# Designing a minibinder for a bacterial small GTP-binding protein

The target is a small GTP-binding protein, or possibly one domain of it, from unclassified Gammaproteobacteria.

Target sequence: MLARKICMVGDFAVGKTSLVARYVHSTFSSEYHTTIGVKVDSKVLELPSGDRLKLILWDIAGTSALSTVEKTYLRGSSGYLLVADTTRRNTLDSAISLQEKAESIIGQQPFVLLLNKIDLEAQCELDLDTVRQLKSRGWESVYSSALSGQGVEEAFGRLGEHLAGMT

Starting minibinder: LEELRRMVARARRDGISGRAQLDAFIAALEDFIIEAQDPASGITKDEIDEAIRLFHEYTARFAEWERRQ

Predicted structure:
């Protein structure tokens, strides 16, 4: 079984940790240590082909500066999930900036953009023109909610398909 | 993996005395995970699960030490 490291990337409070918890259903992820800066979990992903992939999930916990901690946590990553909060306009801009930084550190690796917190539709501030521009650039995006579960397995599954192709 | 096991054994015996020990554990875990992504490494799913369990124990002990500061 192949094993692949992936990182959760995104601005503060976009729901990265909730997405990981929803996907993994981890009972060991309840303790957060902001001074530690990382949470690590794993999950076996079943691909549409029937093949299995072990995802090793690195979640940058708390407020992180990409200047020092990110390089350590991004090293060796085979891909990542970019997370933006649809209720906070600036977090999509932050996700775009973080993608550029991640690429500068680990090169071109597969990623999927999660447009998270879609369950709060009435509070949506999402810039649809920007989303369309990213799609035209080849970005793959999924609307998601850790609360309802919408898009969570799809997002990890799409990333996993790309990671399996990298053999 | 033996290095991660030894680090936890020392933490159980002697406790954790600072951030440098946590940083060393995280670095060792990252090196292990990078190696585990190579199929030729022979690292099994169960060994990856053990490394993650050791990480969870180490960070719990670090948090306990931190609270006492």
């Amino acid at each position: 079984m192949l094993a692949r490291k992936i990182c959760m990337v995104g601005d503060f409070a976009v729901g990265k940790t909730s997405l990981v918890a929803r996907y993994v259903h981890s009972t060991f992820s309840s303790e957060y240590h902001t001074t530690i800066g990382v949470k690590v979990d794993s999950k076996v992903l079943e691909l549409p082909s029937g093949d299995r992939l072990k995802l090793i999930l690195w979640d940058i916990a708390g407020t992180s500066a990409l200047s020092t901690v990110e390089k350590t946590y991004l090293r060796g990553s085979s891909g990542y999930l970019l997370v933006a909060d649809t209720t906070r306009r600036n977090t999509l801009d932050s996700a775009i900036s973080l993608q550029e930084k991640a690429e500068s550190i680990i090169g071109q690796q597969p990623f999927v953009l999660l447009l998270n917190k879609i369950d709060l539709e009435a509070q949506c501030e999402l810039d649809l023109d920007t989303v369309r521009q990213l799609k035209s650039r080849g970005w793959e995006s999924v609307y998601s909610s850790a609360l309802s579960g919408q898009g969570v397995e799809e997002a990890f599954g799409r990333l996993g398909e790309h990671l399996a192709g990298m053999t | 993996l033996e290095e991660l096991r030894r680090m936890v054994a020392r933490a159980r015996r002697d406790g954790i005395s600072g951030r440098a020990q946590l940083d060393a554990f995280i670095a060792a875990l990252e090196d292990f995970i990078i190696e585990a992504q190579d199929p030729a490494s022979g690292i099994t799913k169960d060994e990856i699960d053990e490394a993650i369990r050791l990480f969870h124990e180490y960070t719990a002990r670090f948090a306990e030490w931190e609270r006492r500061q």

Nothing here is measured in a laboratory; every structure and every effect on binding is a computed prediction.

## 1. R19N and Q37M

What is your call on R19N with Q37M: keep, cut, or indifferent? Cut; predicted binding worsens sharply.

Both positions lie in the binder's second helix. Arg19 hydrogen-bonds to the backbone of target Thr35 and Ile36, while Gln37 bonds to target Ser78 and the backbone of Lys5 and Gly76. Asparagine has less reach than arginine, and methionine lacks glutamine's amide. The candidate cannot be placed reliably on the target, and either mutation could be responsible.

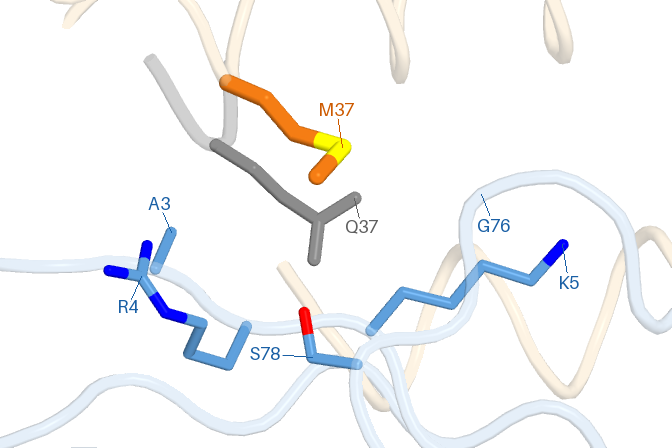
Q37M near target Lys5, Gly76 and Ser78, with the candidate laid onto the earlier pose; in close-ups, the old side chain is gray, the new one orange and the target blue. Throughout, dashed lines are the polar contacts of just the one model drawn; the description keeps to bonds found in a majority of the models.

## 2. L29F

Could L29F cost the binder some of its grip? Yes, the modelled grip loosens greatly.

Binder Leu29, in the second helix, rests against target Trp58. Phenylalanine is also hydrophobic, but larger and less adaptable in shape. With no trustworthy pose for this candidate, contacts cannot explain the drop. The starting design remains the best design so far.

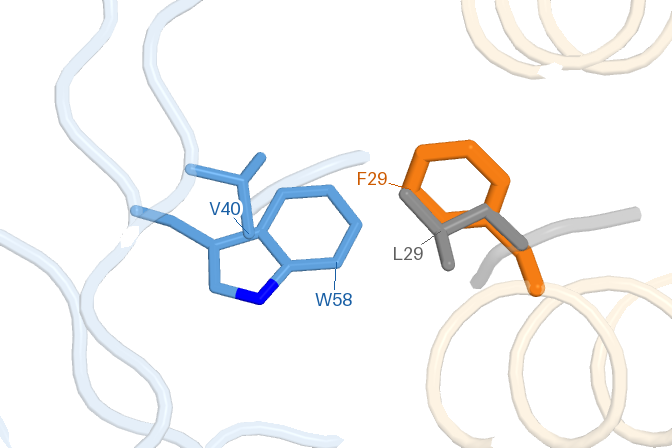
L29F beside target Val40 and Trp58.

## 3. L29F and E30N

Should you worry that L29F with E30N might wreck binding? No, the pair is predicted to enhance it greatly.

Binder Phe29 now touches target Val40 as well as Trp58. Next door, Glu30's salt bridges to target Lys5 and Arg75 give way to Asn30's hydrogen bonds with Lys5 and the Arg75 backbone, while contact with Trp58 persists. Since L29F alone fares poorly, E30N makes the difference here, perhaps because a short, neutral amide settles beside the tryptophan more easily than a charge does. Both mutations enter the best design so far.

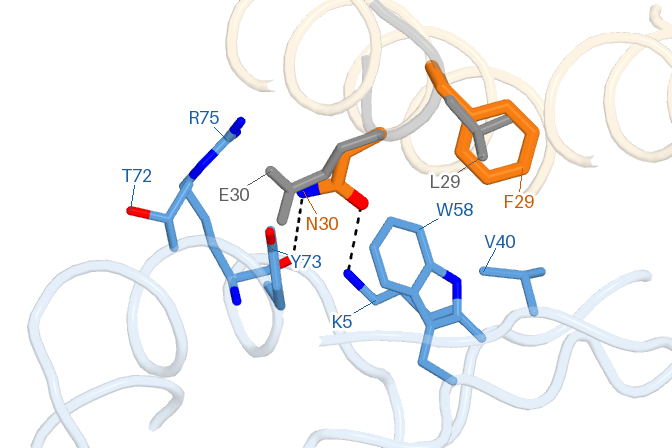
L29F and E30N among target Lys5, Val40, Trp58 and Arg75.

## 4. Q37M and H56K

Would you keep Q37M with H56K, cut them, or shrug? Cut them; computed binding falls steeply.

Binder Gln37 gives up its amide, and His56, in the third helix, gives up the ring that hydrogen-bonds to the backbone of target Val40. No dependable pose emerges. Q37M is common to this candidate and the first, which casts suspicion on it without isolating it.

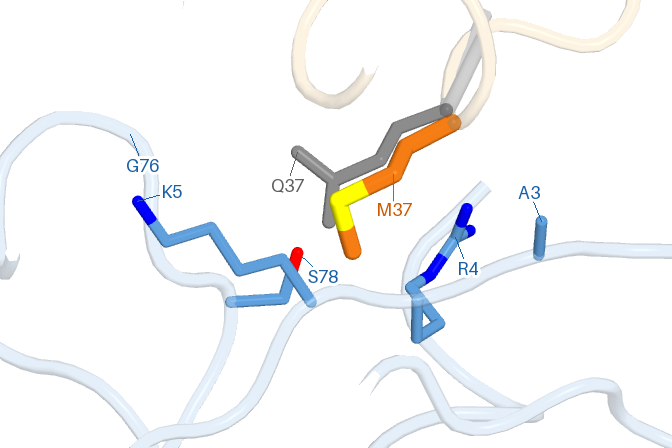
Q37M near target Lys5, Gly76 and Ser78, with the candidate laid onto the earlier pose.

## 5. I34L

Might I34L weaken the binder's hold? Yes, the predicted hold is far weaker.

Binder Ile34, in the second helix, lies against the target loop at Arg75 and Gly76. Leucine only grazes Gly76, and binder Asn30 loses its bond to the Arg75 backbone. The side chains are the same size, so isoleucine's branch close to the backbone probably matters for the fit.

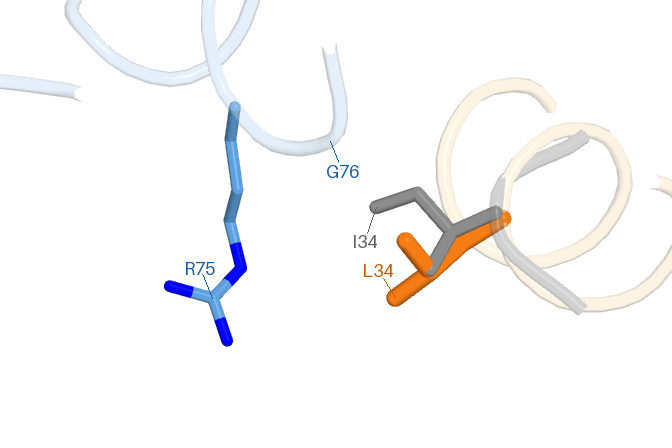
I34L beside target Arg75 and Gly76.

## 6. L22I and F29Y

Is there reason to fear L22I with F29Y? Yes, binding is predicted to worsen severely.

In the second helix, binder Ile22 still meets target Ile36, and Tyr29 still meets Val40 and Trp58. Binder Arg19, however, loses its bond to the Ile36 backbone, while Asn30 gains one to the backbone of target Thr72. These modest shifts do not explain so large a drop, and both mutations are discarded.

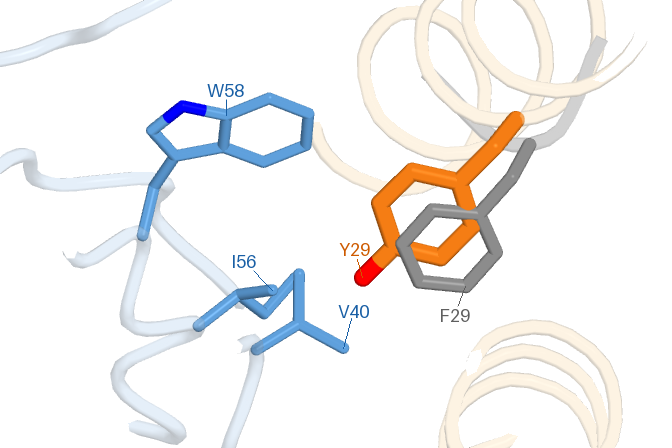
F29Y among target Val40, Ile56 and Trp58.

## 7. F29Y and K45P

Keep, cut, or indifferent for F29Y with K45P? Indifferent; predicted binding is flat, and neither is retained.

Binder Tyr29 preserves phenylalanine's contacts. In the third helix, Pro45 touches target Met1 and Lys54, as Lys45 does, without bringing a positive charge near Lys54. This hints that L22I harms the previous candidate, although a gain from proline could be masking a cost from tyrosine.

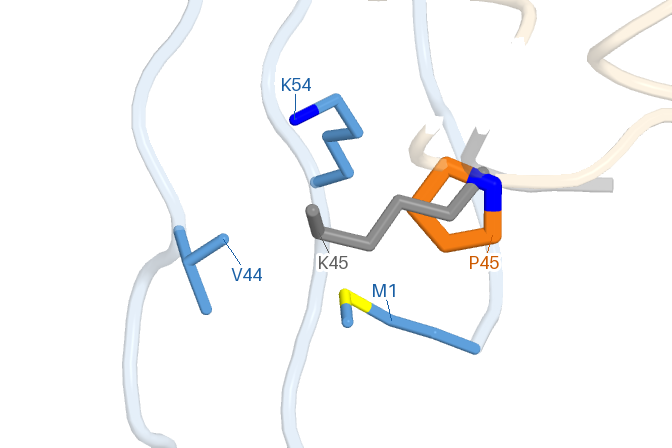
K45P near target Met1 and Lys54.

## 8. K45D

Could K45D loosen the grip? No, the modelled grip tightens.

Binder Lys45 puts its positive charge close to target Lys54. Aspartate keeps the contact with target Met1 and no longer presses against Lys54. No new salt bridge appears, so the likely benefit is exchanging repulsion for a more compatible charge nearby. K45D joins the best design so far.

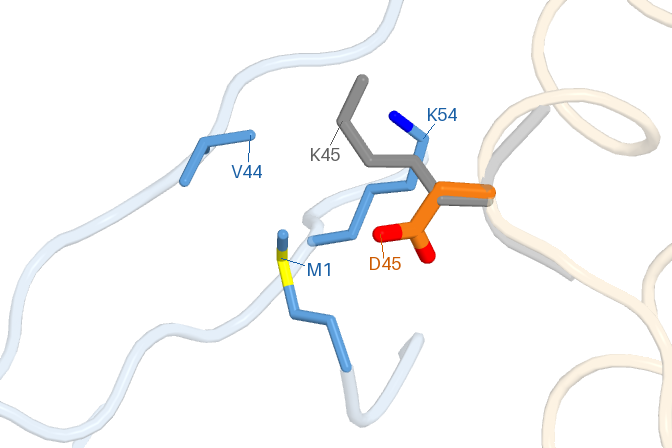
K45D near target Met1 and Lys54.

## 9. Q37F and E64P

Should Q37F with E64P worry you? Yes, predicted binding deteriorates badly.

Binder Phe37 lies against target Ala3, Arg4 and Lys5, but all of Gln37's hydrogen bonds disappear. Position 64, in the third helix, has no lasting target contact before or after, though proline can distort a helix. Lost bonds, distortion or both could account for the result.

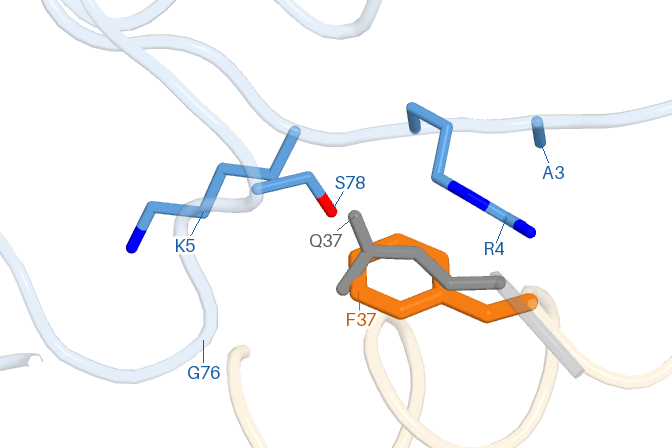
Q37F among target Ala3, Arg4, Lys5, Gly76 and Ser78.

## 10. I48R

What is your verdict on I48R? Cut it; computed binding worsens.

Binder Ile48, in the third helix, sits against target Lys54 and Ile56. Arginine keeps Ile56 and reaches Ala3, but leaves Lys54. A compact hydrophobic side chain probably suits this spot better than a long, positive one near a lysine.

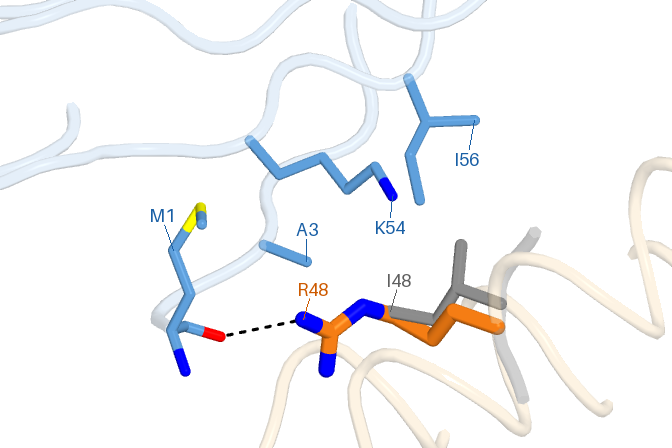
I48R among target Ala3, Lys54 and Ile56.

## 11. F29L

Would the reversal F29L cost any grip? No, the predicted grip stays about as before.

With Asn30 present, binder Leu29 reaches both target Val40 and Trp58, just as phenylalanine does. The aromatic ring therefore seems dispensable, which points to E30N as the main source of the third candidate's gain. With no clear advantage to switching, Phe29 stays.

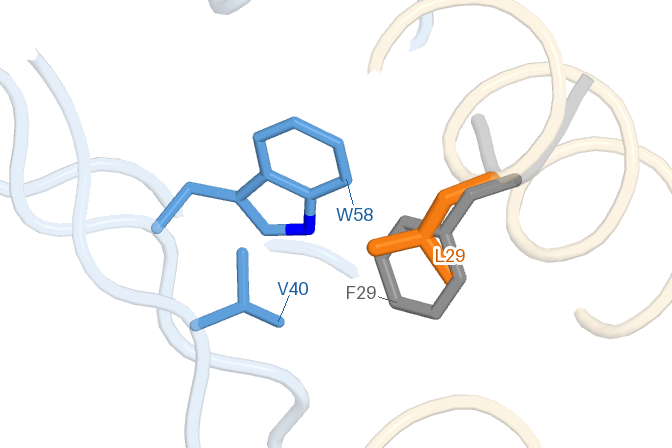
F29L beside target Val40 and Trp58.

## 12. F55Y and H56Y

Might F55Y with H56Y spoil binding? Yes, it is predicted to weaken.

In the third helix, binder Tyr55 keeps target Val40 and adds a hydrogen bond to the Val38 backbone. Tyr56 retains histidine's contacts with target Phe28 and Val40 and adds Ser29. Elsewhere, binder Ile26 loses target Trp58 and Tyr73, and Ala63 loses Tyr32. The bulkier pair may shift the binder, sacrificing hydrophobic contacts for local gains.

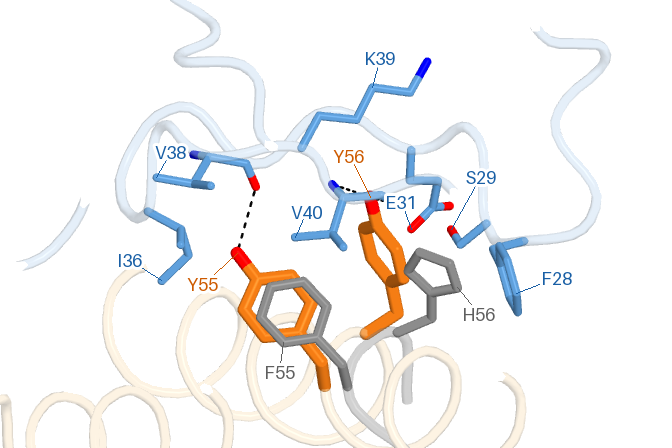
F55Y and H56Y near target Phe28, Ser29, Val38 and Val40.

## 13. Q37N and D49N

Do Q37N and D49N earn a place? No; modelled binding declines.

Binder Asn37 retains only the bond from its own backbone to target Arg4, suggesting that its shorter side chain cannot reach glutamine's partners. In the third helix, Asp49's salt bridge to target Lys54 becomes a neutral hydrogen bond, although binder Asp45 now pairs with that lysine. Either mutation may contribute.

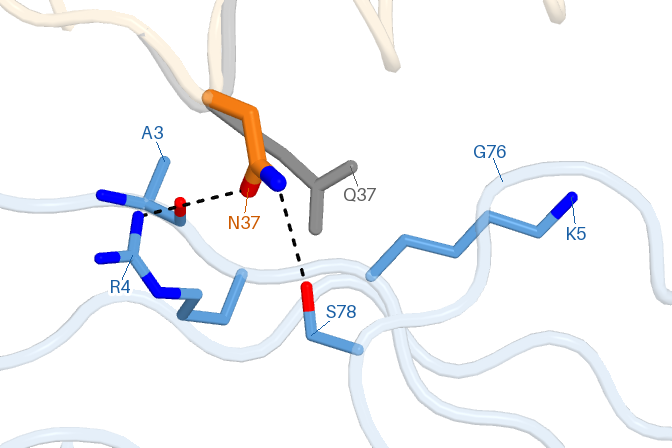
Q37N near target Arg4, Lys5, Gly76 and Ser78.

## 14. D49E

Could D49E make the binder's hold slip? No, the computed hold is essentially unchanged.

Binder Glu49 preserves the salt bridge to target Lys54 and adds a hydrogen bond to Ser42. Either acid seems able to serve the flexible lysine, and the added bond brings no clear benefit. Asp49 stays.

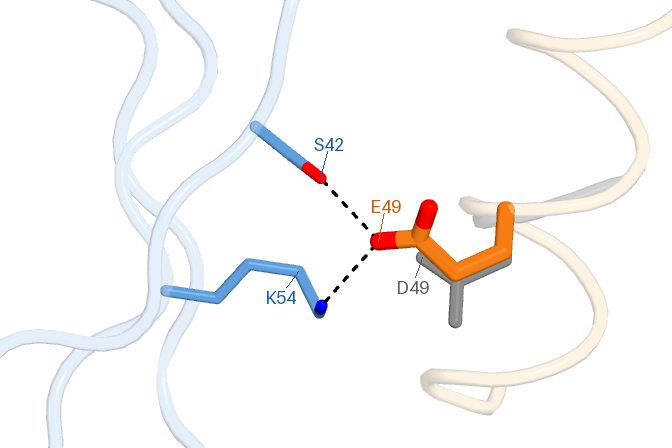
D49E beside target Ser42 and Lys54.

## 15. A63P

Is A63P cause for concern? Yes, binding is expected to worsen.

Binder Ala63, late in the third helix, nestles against target Tyr32. Proline loses that contact and merely brushes Thr35, while binder Ile26 loses target Trp58. Proline cannot donate a backbone hydrogen bond, so a disturbed helix is a plausible cause.

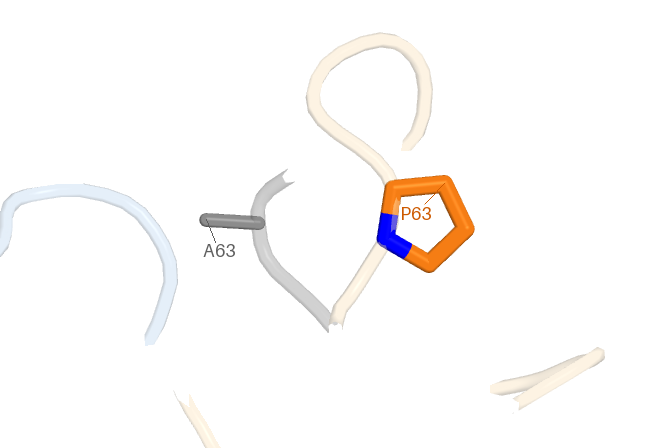
A63P, with the old binder laid onto the new pose and no target residue close enough to draw.

## 16. R19K and I26E

How would you call R19K with I26E? Cut; predicted binding drops.

Binder Lys19 makes no lasting contact, forfeiting arginine's bonds to the backbone of target Thr35 and Ile36. Farther along the second helix, Glu26 hydrogen-bonds to target Tyr73 but loses isoleucine's contact with Trp58. Both the missing guanidinium group and a charge beside aromatic rings could hurt; their effects cannot be separated.

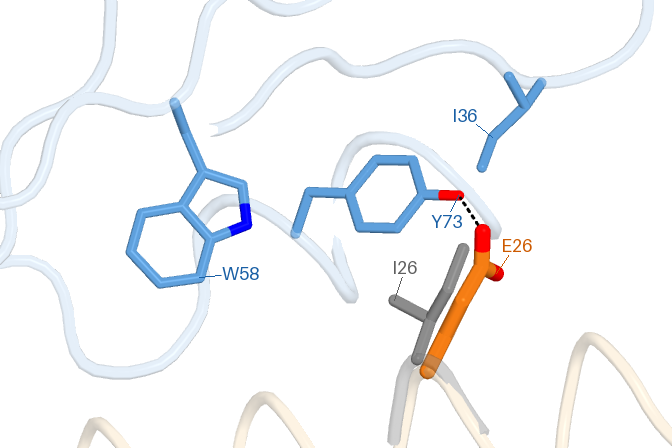
I26E among target Ile36, Trp58 and Tyr73.

## 17. E64R

Could E64R erode the grip? No, the modelled grip holds about level.

Binder Glu64 has no steady partner, and arginine only skims target Tyr32. Reversing the charge probably matters little because the position lies at the fringe of the interface. The mutation is not carried forward.

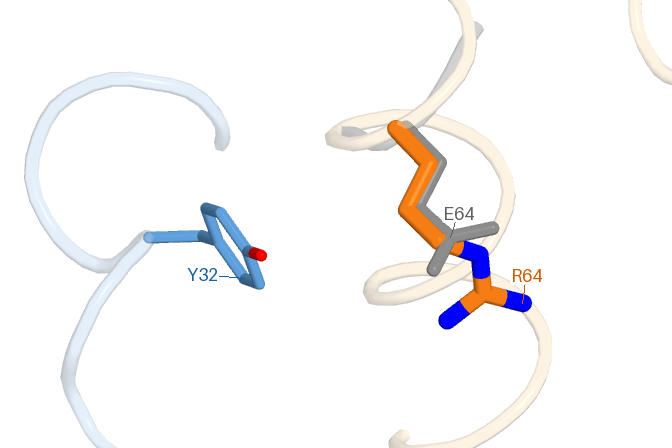
E64R near target Tyr32.

## 18. H56R

Should you be nervous about H56R? No, it is predicted to leave binding much as it is.

Binder Arg56 trades histidine's contact with target Phe28 and bond to the Val40 backbone for a salt bridge with Asp41. The gain and losses appear to balance, so His56 stays.

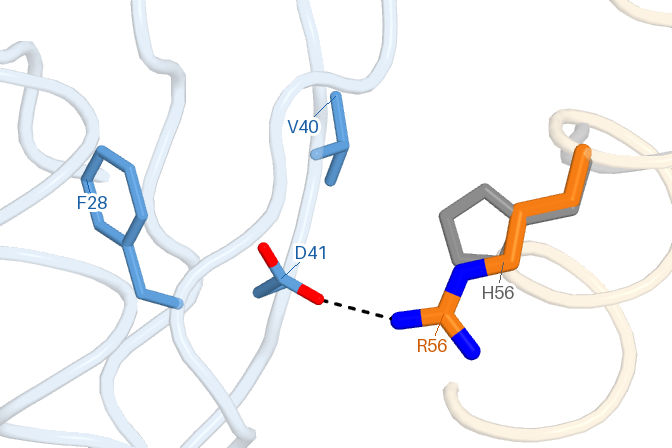
H56R near target Phe28, Val40 and Asp41.

## 19. F62Y

Keep, cut, or indifferent on F62Y? Indifferent; computed binding hardly moves.

In the third helix, binder Tyr62 covers target Thr35 and Ile36 just as phenylalanine does. Binder Arg19 gains a bond to target Tyr73, without evident benefit. The shared ring probably does the work, and Phe62 stays.

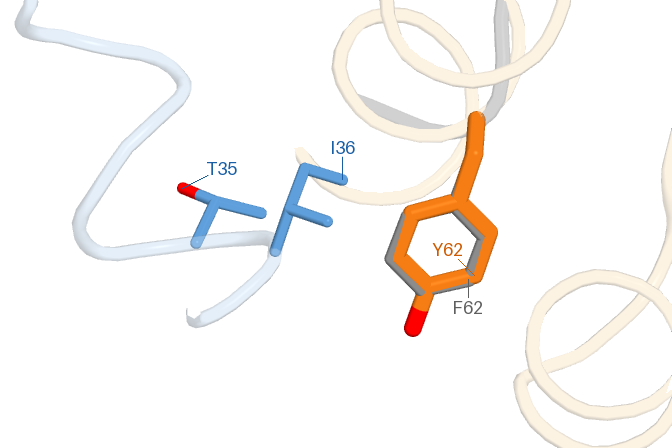
F62Y beside target Thr35 and Ile36.

## What this target wants

The best design overall is candidate 8, carrying L29F, E30N and K45D. Its interface is modelled with confidence, and its predicted binding is far better than the starting design's.

Final sequence: LEELRRMVARARRDGISGRAQLDAFIAAFNDFIIEAQDPASGITDDEIDEAIRLFHEYTARFAEWERRQ

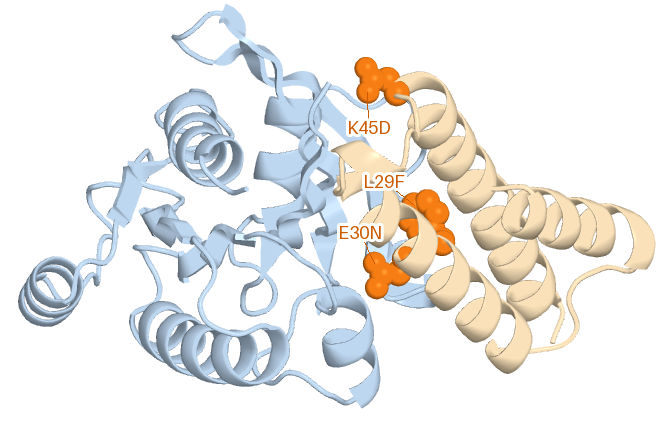
The final complex, with the target pale blue, the binder pale orange and side chains that differ from the start as orange spheres.

The predictions favor a hydrophobic face built from the binder's second and third helices. Ile26 and Phe29 meet target Trp58, Ile33 and Ile48 meet Ile56, Phe55 meets Val40, and Leu22 and Phe62 meet Ile36. Leucine serves equally at 29 when Asn30 is present, as does tyrosine at 62. The target's Arg75 loop prefers isoleucine to leucine at binder position 34.

Among polar positions, the best-supported gain is neutral Asn30 beside target Lys5, Trp58 and Arg75. The predictions also favor keeping Arg19 and Gln37, which reach the target backbone, though these are only ever changed alongside other residues. Near target Lys54, they favor aspartate at binder position 45 and either acid at 49. Position 56 accepts histidine or arginine, and 64 either charge.

They argue against positive charge at binder positions 45 and 48, proline at 63, and trading established hydrophobic contacts for an extra hydrogen bond.